# Side-chain changes in a nanobody against Mycobacterium avium Gp42

The target is Gp42 from Mycobacterium avium, possibly a single domain of it: MCRPTLCWNADNVAMLMEFRDIRNRAALAKAINWPRTTVYRSFNEDWSGRVRMEVLVAMSVTFDVPIGWLVLDPQER

The starting binder is a 119-residue nanobody: EVQLQESGGGLVQAGGSLRLSCAASGRTFGVVYMGWFRQAPGKEREFVAEIRWRDGSTYYADSVKGRFTISRDNAKNTVYLQMNSLKPEDTAVYYCAALDLFSEDGSYWGQGTQVTVSS

Predicted complex (target, then binder):
Amino acid sequence: MCRPTLCWNADNVAMLMEFRDIRNRAALAKAINWPRTTVYRSFNEDWSGRVRMEVLVAMSVTFDVPIGWLVLDPQER
Amino acid sequence: EVQLQESGGGLVQAGGSLRLSCAASGRTFGVVYMGWFRQAPGKEREFVAEIRWRDGSTYYADSVKGRFTISRDNAKNTVYLQMNSLKPEDTAVYYCAALDLFSEDGSYWGQGTQVTVSS
């Protein structure tokens, strides 16, 4: 359930994870150098969830993708 | 839209080499990564190699590191996978894939090319 807050584009994130051979949220936490608890609070197992800014920035920098690509545009949902 | 066409697959003896090619056509300016995946019968698709489009950096699965080399020709929008020291366990359908910023699905995939390594 994604109330009027920023939510992950789960399809795009899942595809990025496949390309980076990242199989779960724990592996993502290691890859972006953030605690598992921070990542688990932001991502469900299917890569959906509510965006936390620190995770968003880390993913964009680490994986070289724009922040807008990682999230759902609230006007297009 | 981006279309990906693989070529270069075939039958080869163990210890041999093959070079796969993947030609990208269409609107390729949004591509961030291109790479190769493979799927053997009865197994899940697995990552093989990728190249980051912006800076050319490469990453390999442990099972192919040191034997396979991914490279690109930016002038032709083509990615290559040089496969050396092939083993029977490398037998699979190899797929070229691109992670793309403007795709509705986030990616584009080729139809695959069969690589068969006989002992």

The site comprises target residues M15, L16, E18, F19, R20, T62, F63 and W69 in helices, and D21, D64, V65 and P66 in loops. Numbering is sequential along each chain, not by an antibody scheme. All structures and binding effects here are computed, not observed.

Each round changes the template, meaning the best binder so far, which is replaced only when a variant is predicted to improve on it.

## 1. L101Y

Binder L101, in CDR3, rests against target P66 and W69. Once L101Y is made, the binder is predicted to grip far more loosely than the template. No reliable complex emerges, suggesting that tyrosine is too bulky or polar for this hydrophobic patch.

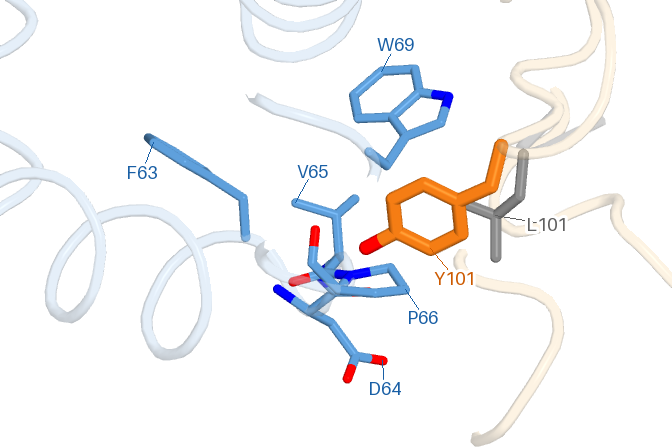
L101Y laid onto the template's pose near target D64, P66 and W69, with the old side chain gray, the new one orange and target residues blue. These views use one predicted model apiece and draw its polar contacts as dashes; the text counts only contacts that most of the models share.

## 2. S107A

Binder S107, in CDR3, lies against target M15. Predicted affinity improves, and S107A enters the template. Alanine meets both M15 and F19, while binder W109 gains contact with M15. Removing the hydroxyl probably suits these nonpolar neighbors.

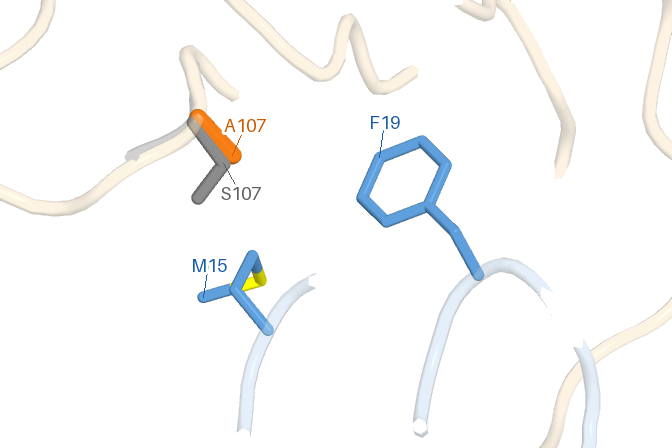
S107A with target M15 and F19.

## 3. V32R

Binder V32, in CDR1, grazes target D64 and V65. With V32R, computed affinity roughly holds, and the template keeps valine. Arginine only brushes D64, V65 and P66, forming no salt bridge despite the nearby acid.

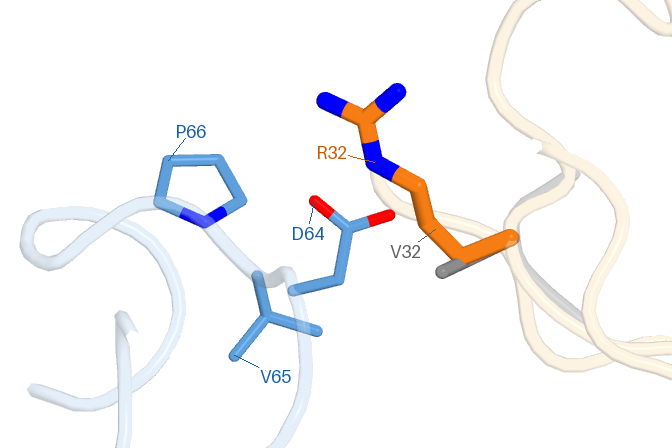
V32R with target D64, V65 and P66.

## 4. Y59F/A107V

Binder Y59, in CDR2, contacts target D21, while A107 meets M15 and F19. Once both are changed, the modelled grip is far looser than the template's. F59 lies against target R20, and both V107 and binder L99 lose M15. Valine may crowd the hydrophobic surface, although the lost tyrosine hydroxyl could also matter.

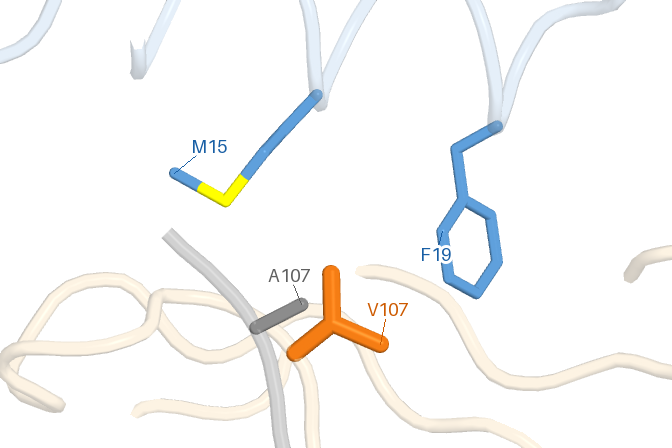
A107V with target M15 and F19.

## 5. L99F/G106E

In CDR3, binder L99 nestles among target M15, L16, F19 and W69, and G106 skims N12, M15 and W69. The prediction is a steep decline from the template, with no dependable placement. The ring may overfill leucine's space, or glutamate may put charge and bulk where glycine fits.

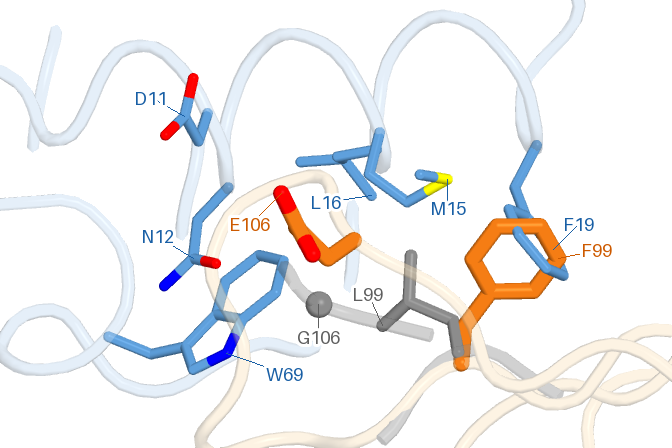
L99F/G106E laid onto the template's pose near target N12, M15, L16, F19 and W69.

## 6. A97P/D105E/A107V

Within CDR3, binder A97 contacts target F19, D105 grazes N12 and M15, and A107 touches M15 and F19. As a result of these changes, predicted affinity falls sharply, and the binding mode becomes uncertain. Valine at 107 is again suspect, but proline could also distort the base of the loop.

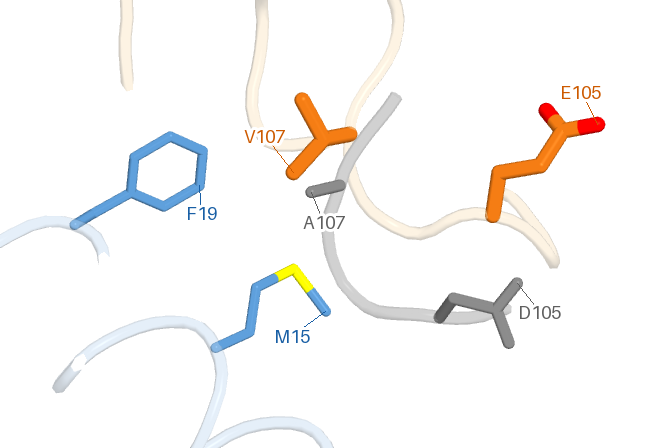
A107V and D105E with target M15 and F19.

## 7. V32R/L101P/E104P

Binder V32 skims target D64 and V65, L101 meets P66 and W69, and E104, in CDR3, has no lasting target contact. Once these changes are made, the binder is expected to grip more tightly, and all three join the template.

R32 now forms a salt bridge with D64 and a hydrogen bond to its backbone. P101 covers V65, P66 and W69, binder F102 gains P66, and P104 remains uninvolved. Since V32R alone was neutral, the prolines may shape CDR3 so that arginine can engage, though no single change can be credited.

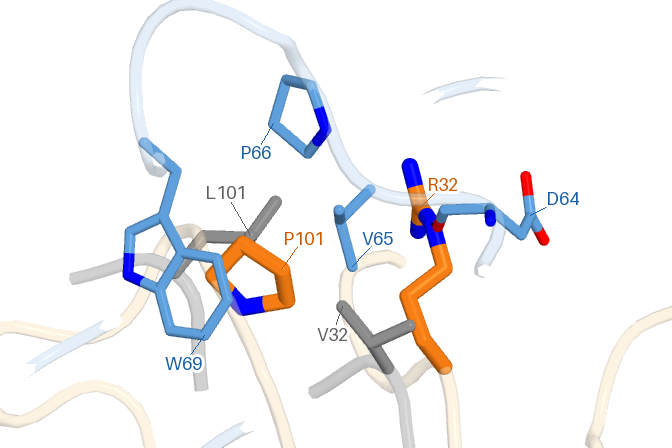
L101P and V32R with target D64, V65, P66 and W69.

## 8. R54K/L99V/D105I

Binder R54, in CDR2, forms a salt bridge with target D64. L99 now contacts M15, F19 and W69, and D105 brushes M15. Predicted affinity drops far below the template's, and no convincing complex forms. Lysine keeps the charge but lacks arginine's broad hydrogen-bonding group, and valine shortens a hydrophobic contact; any of the three changes could contribute.

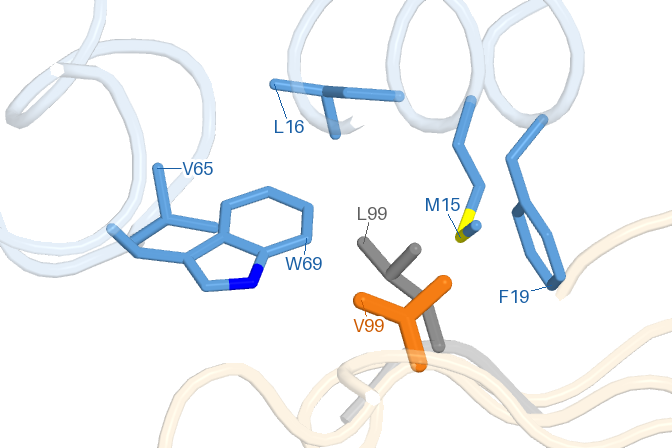
L99V with target M15, L16, F19, V65 and W69.

## 9. P101D/G106D

Binder P101 sits against target V65, P66 and W69, while G106 grazes M15 and W69. With both aspartates, computed affinity decreases greatly, leaving the pose unresolved. Carboxylates are probably costly to bury against these nonpolar residues, particularly near the acidic target D64.

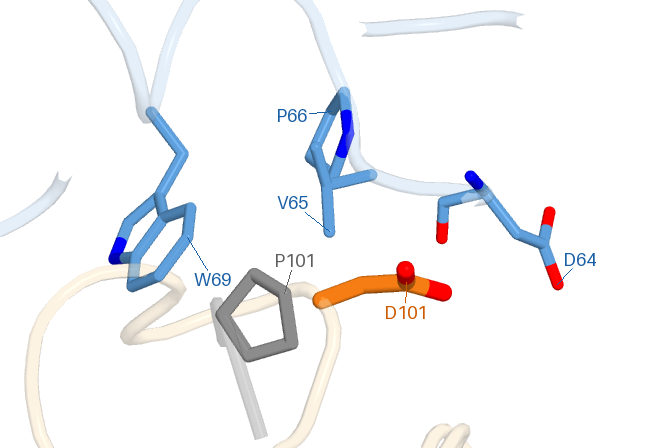
P101D laid onto the template's pose near target D64, V65, P66 and W69.

## 10. E50V/D105S

Binder E50, in CDR2, forms a salt bridge with target R20, and D105 lightly touches M15. Once both are changed, the predicted grip is tighter, and the pair is carried into the template.

V50 gives up the salt bridge and only skims F19, while S105 still brushes M15. Binder Y33 gains a hydrogen bond to R20, but binder R52 now lies near that like charge. Shedding partly buried acids may outweigh the lost ion pair, although the contacts do not clearly explain the gain.

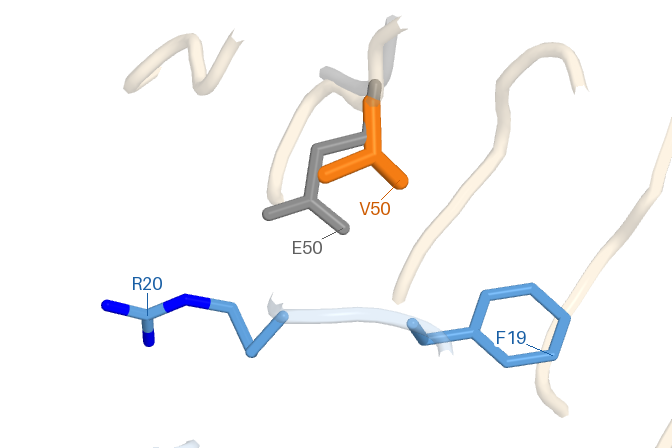
E50V with target F19 and R20.

## 11. Y33F/V50E/L99Q

Binder Y33, in CDR1, lies against target R20 and F63, hydrogen bonding to R20 and the F63 backbone. V50 grazes F19, and L99 meets M15, F19 and W69. The forecast is a large decline from the template, without a trustworthy pose. Phenylalanine lacks the bonding hydroxyl, glutamine brings polarity to a hydrophobic patch, and glutamate restores an acid, so the cause is unclear.

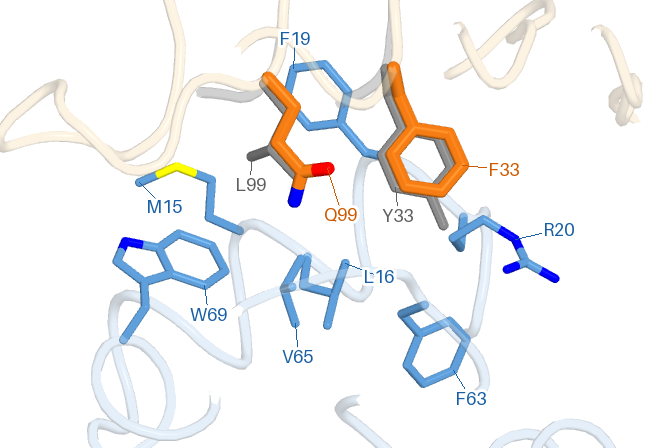
Y33F and L99Q laid onto the template's pose near target M15, F19, R20, F63 and W69.

## 12. R54N/L99A/F102D

Binder R54 pairs with target D64, L99 contacts M15, F19 and W69, and F102, in CDR3, rests on P66. As a result of these changes, predicted affinity decreases steeply. The binder adopts a different pose, with N54 and D102 making no persistent contact and A99 just reaching N12 and M15. Removing a salt bridge and hydrophobic contacts together probably leaves too little to hold the original orientation.

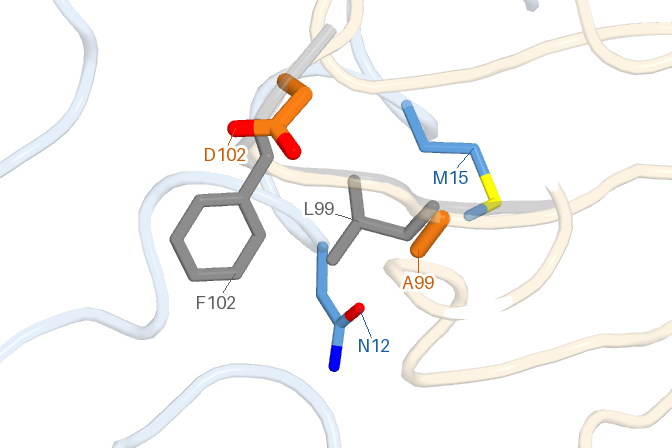
L99A and F102D near target N12 and M15, with the old binder laid onto the new pose.

## 13. L99A

Binder L99, touching target M15, F19 and W69, is now changed alone. Once L99A is made, the binder is predicted to grip more loosely than the template. Alanine keeps F19 but loses M15 and W69, implying that leucine's reach is needed to span the patch.

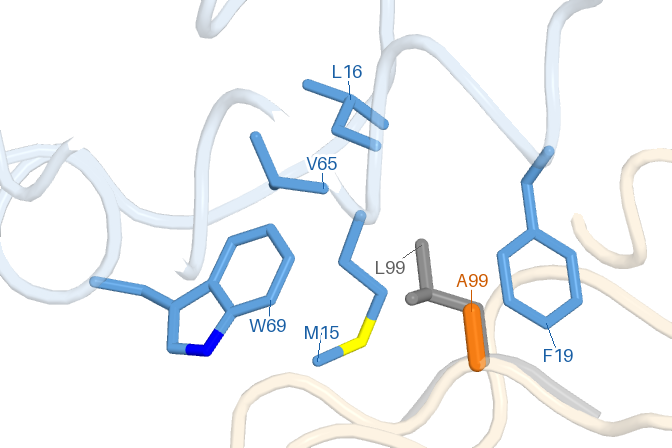
L99A with target M15, L16, F19, V65 and W69.

## 14. V50L

Binder V50 makes only glancing contact with target F19. The computed result is a severe decline from the template, with no settled binding mode. Leucine's branched tip may fit poorly here, but length alone is no explanation, since the earlier glutamate was accommodated.

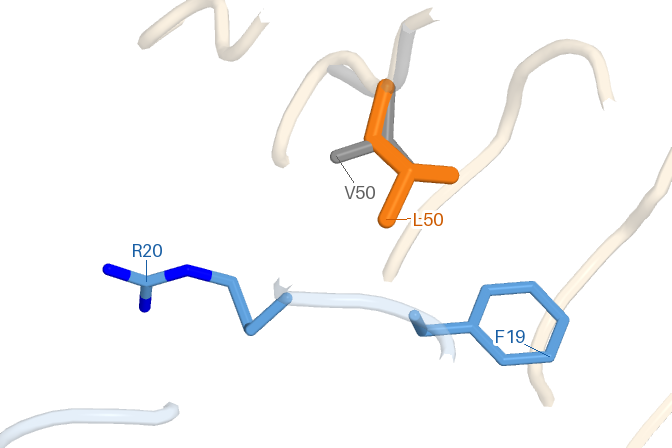
V50L laid onto the template's pose near target F19 and R20.

## 15. L99F/P101L/S105D

Binder L99 meets target M15, F19 and W69, P101 covers V65, P66 and W69, and S105 skims M15. Following these changes, predicted affinity falls greatly, and no reliable pose is found. L101 and D105 both occurred in earlier templates, so suspicion falls mainly on the bulk of F99, though it is never tested alone.

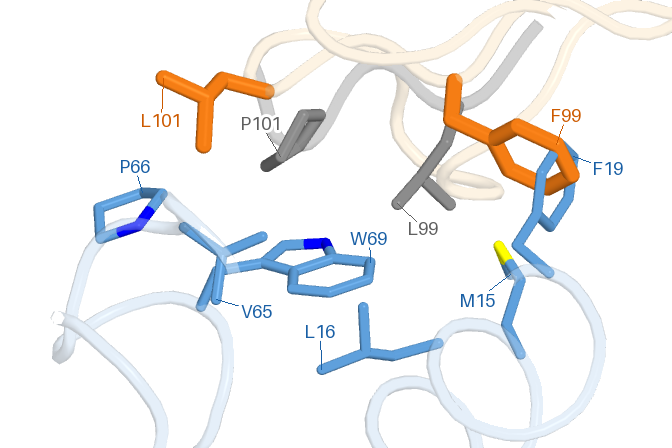
L99F and P101L laid onto the template's pose near target M15, F19, V65, P66 and W69.

## 16. F102M/A107W

Binder F102 contacts target P66, and A107 sits against M15 and F19. Once both are changed, the expected grip is far looser than the template's, and the placement is uncertain. Tryptophan probably overfills alanine's space, while methionine gives up an aromatic face against proline.

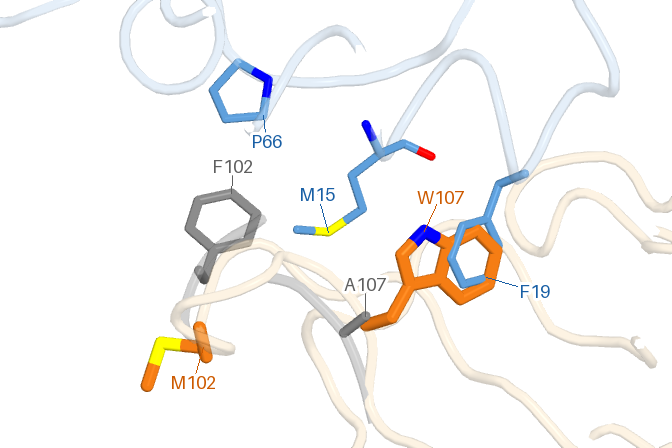
A107W and F102M laid onto the template's pose near target M15, F19 and P66.

## 17. P101V

Binder P101 lies against target V65, P66 and W69. Predicted affinity shows no real departure from the template, which keeps proline. Valine touches the same residues, with gains and losses elsewhere apparently cancelling. A compact nonpolar side chain seems sufficient here.

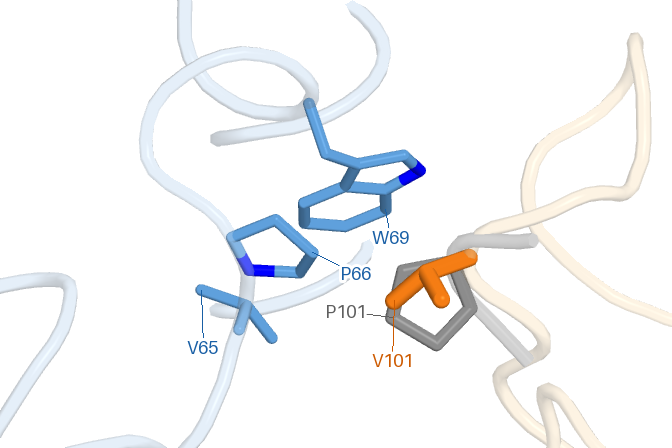
P101V with target V65, P66 and W69.

## 18. Y33K/V50E/P101R

Binder Y33 hydrogen bonds to target R20 and the F63 backbone, V50 brushes F19, and P101 meets V65, P66 and W69. As a result of these changes, computed affinity decreases sharply, with no credible complex. Lysine may be repelled by R20, and arginine may suit the nonpolar patch poorly, but the effects cannot be separated.

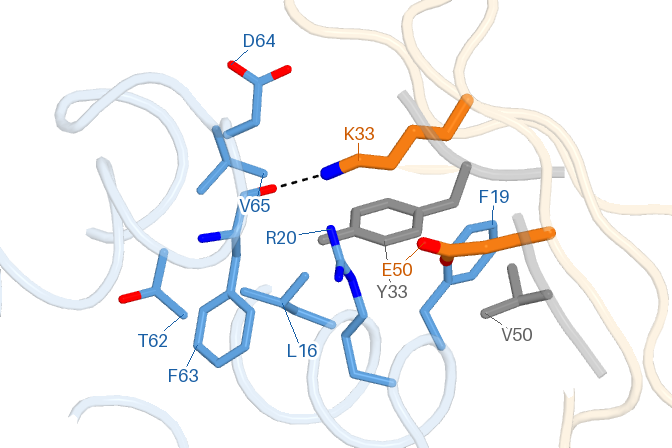
Y33K and V50E laid onto the template's pose near target F19, R20, F63 and D64.

## What Gp42 wants from a binder

The best design overall comes from round 10 and carries V32R/E50V/L101P/E104P/D105S/S107A: EVQLQESGGGLVQAGGSLRLSCAASGRTFGVRYMGWFRQAPGKEREFVAVIRWRDGSTYYADSVKGRFTISRDNAKNTVYLQMNSLKPEDTAVYYCAALDPFSPSGAYWGQGTQVTVSS

It is predicted to bind far better than the starting nanobody, with a confidently modelled interface.

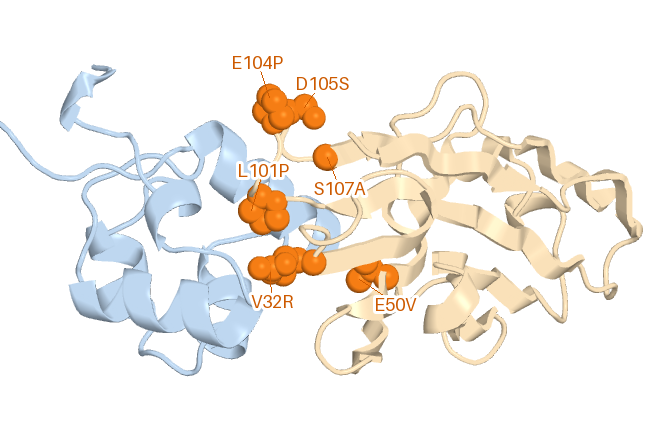
The final complex, with the target pale blue, the binder pale orange and side chains that differ from the start as orange spheres.

The predictions favor closely fitted nonpolar side chains over the target's hydrophobic surface: leucine at binder position 99 spanning M15, F19 and W69, alanine at 107 against M15 and F19, and proline or valine at 101 over V65, P66 and W69. Binder F37, F47 and A97 also surround target F19, and F102 covers P66.

Around this core, the favored design pairs binder R32 and R54 with target D64, and binder R45 with target E18. Binder Y33 hydrogen bonds to target R20 and the F63 backbone. These polar roles rest mainly on modelled contacts, as no round removes one alone. Valine at 50 with serine at 105 is preferred to the original acids, even at the cost of a salt bridge.

The predictions argue against alanine at 99, tyrosine at 101 and leucine at 50. Less directly, from combined changes, they discourage larger residues at 107, an aromatic or polar residue at 99, and charges at 101 or 106.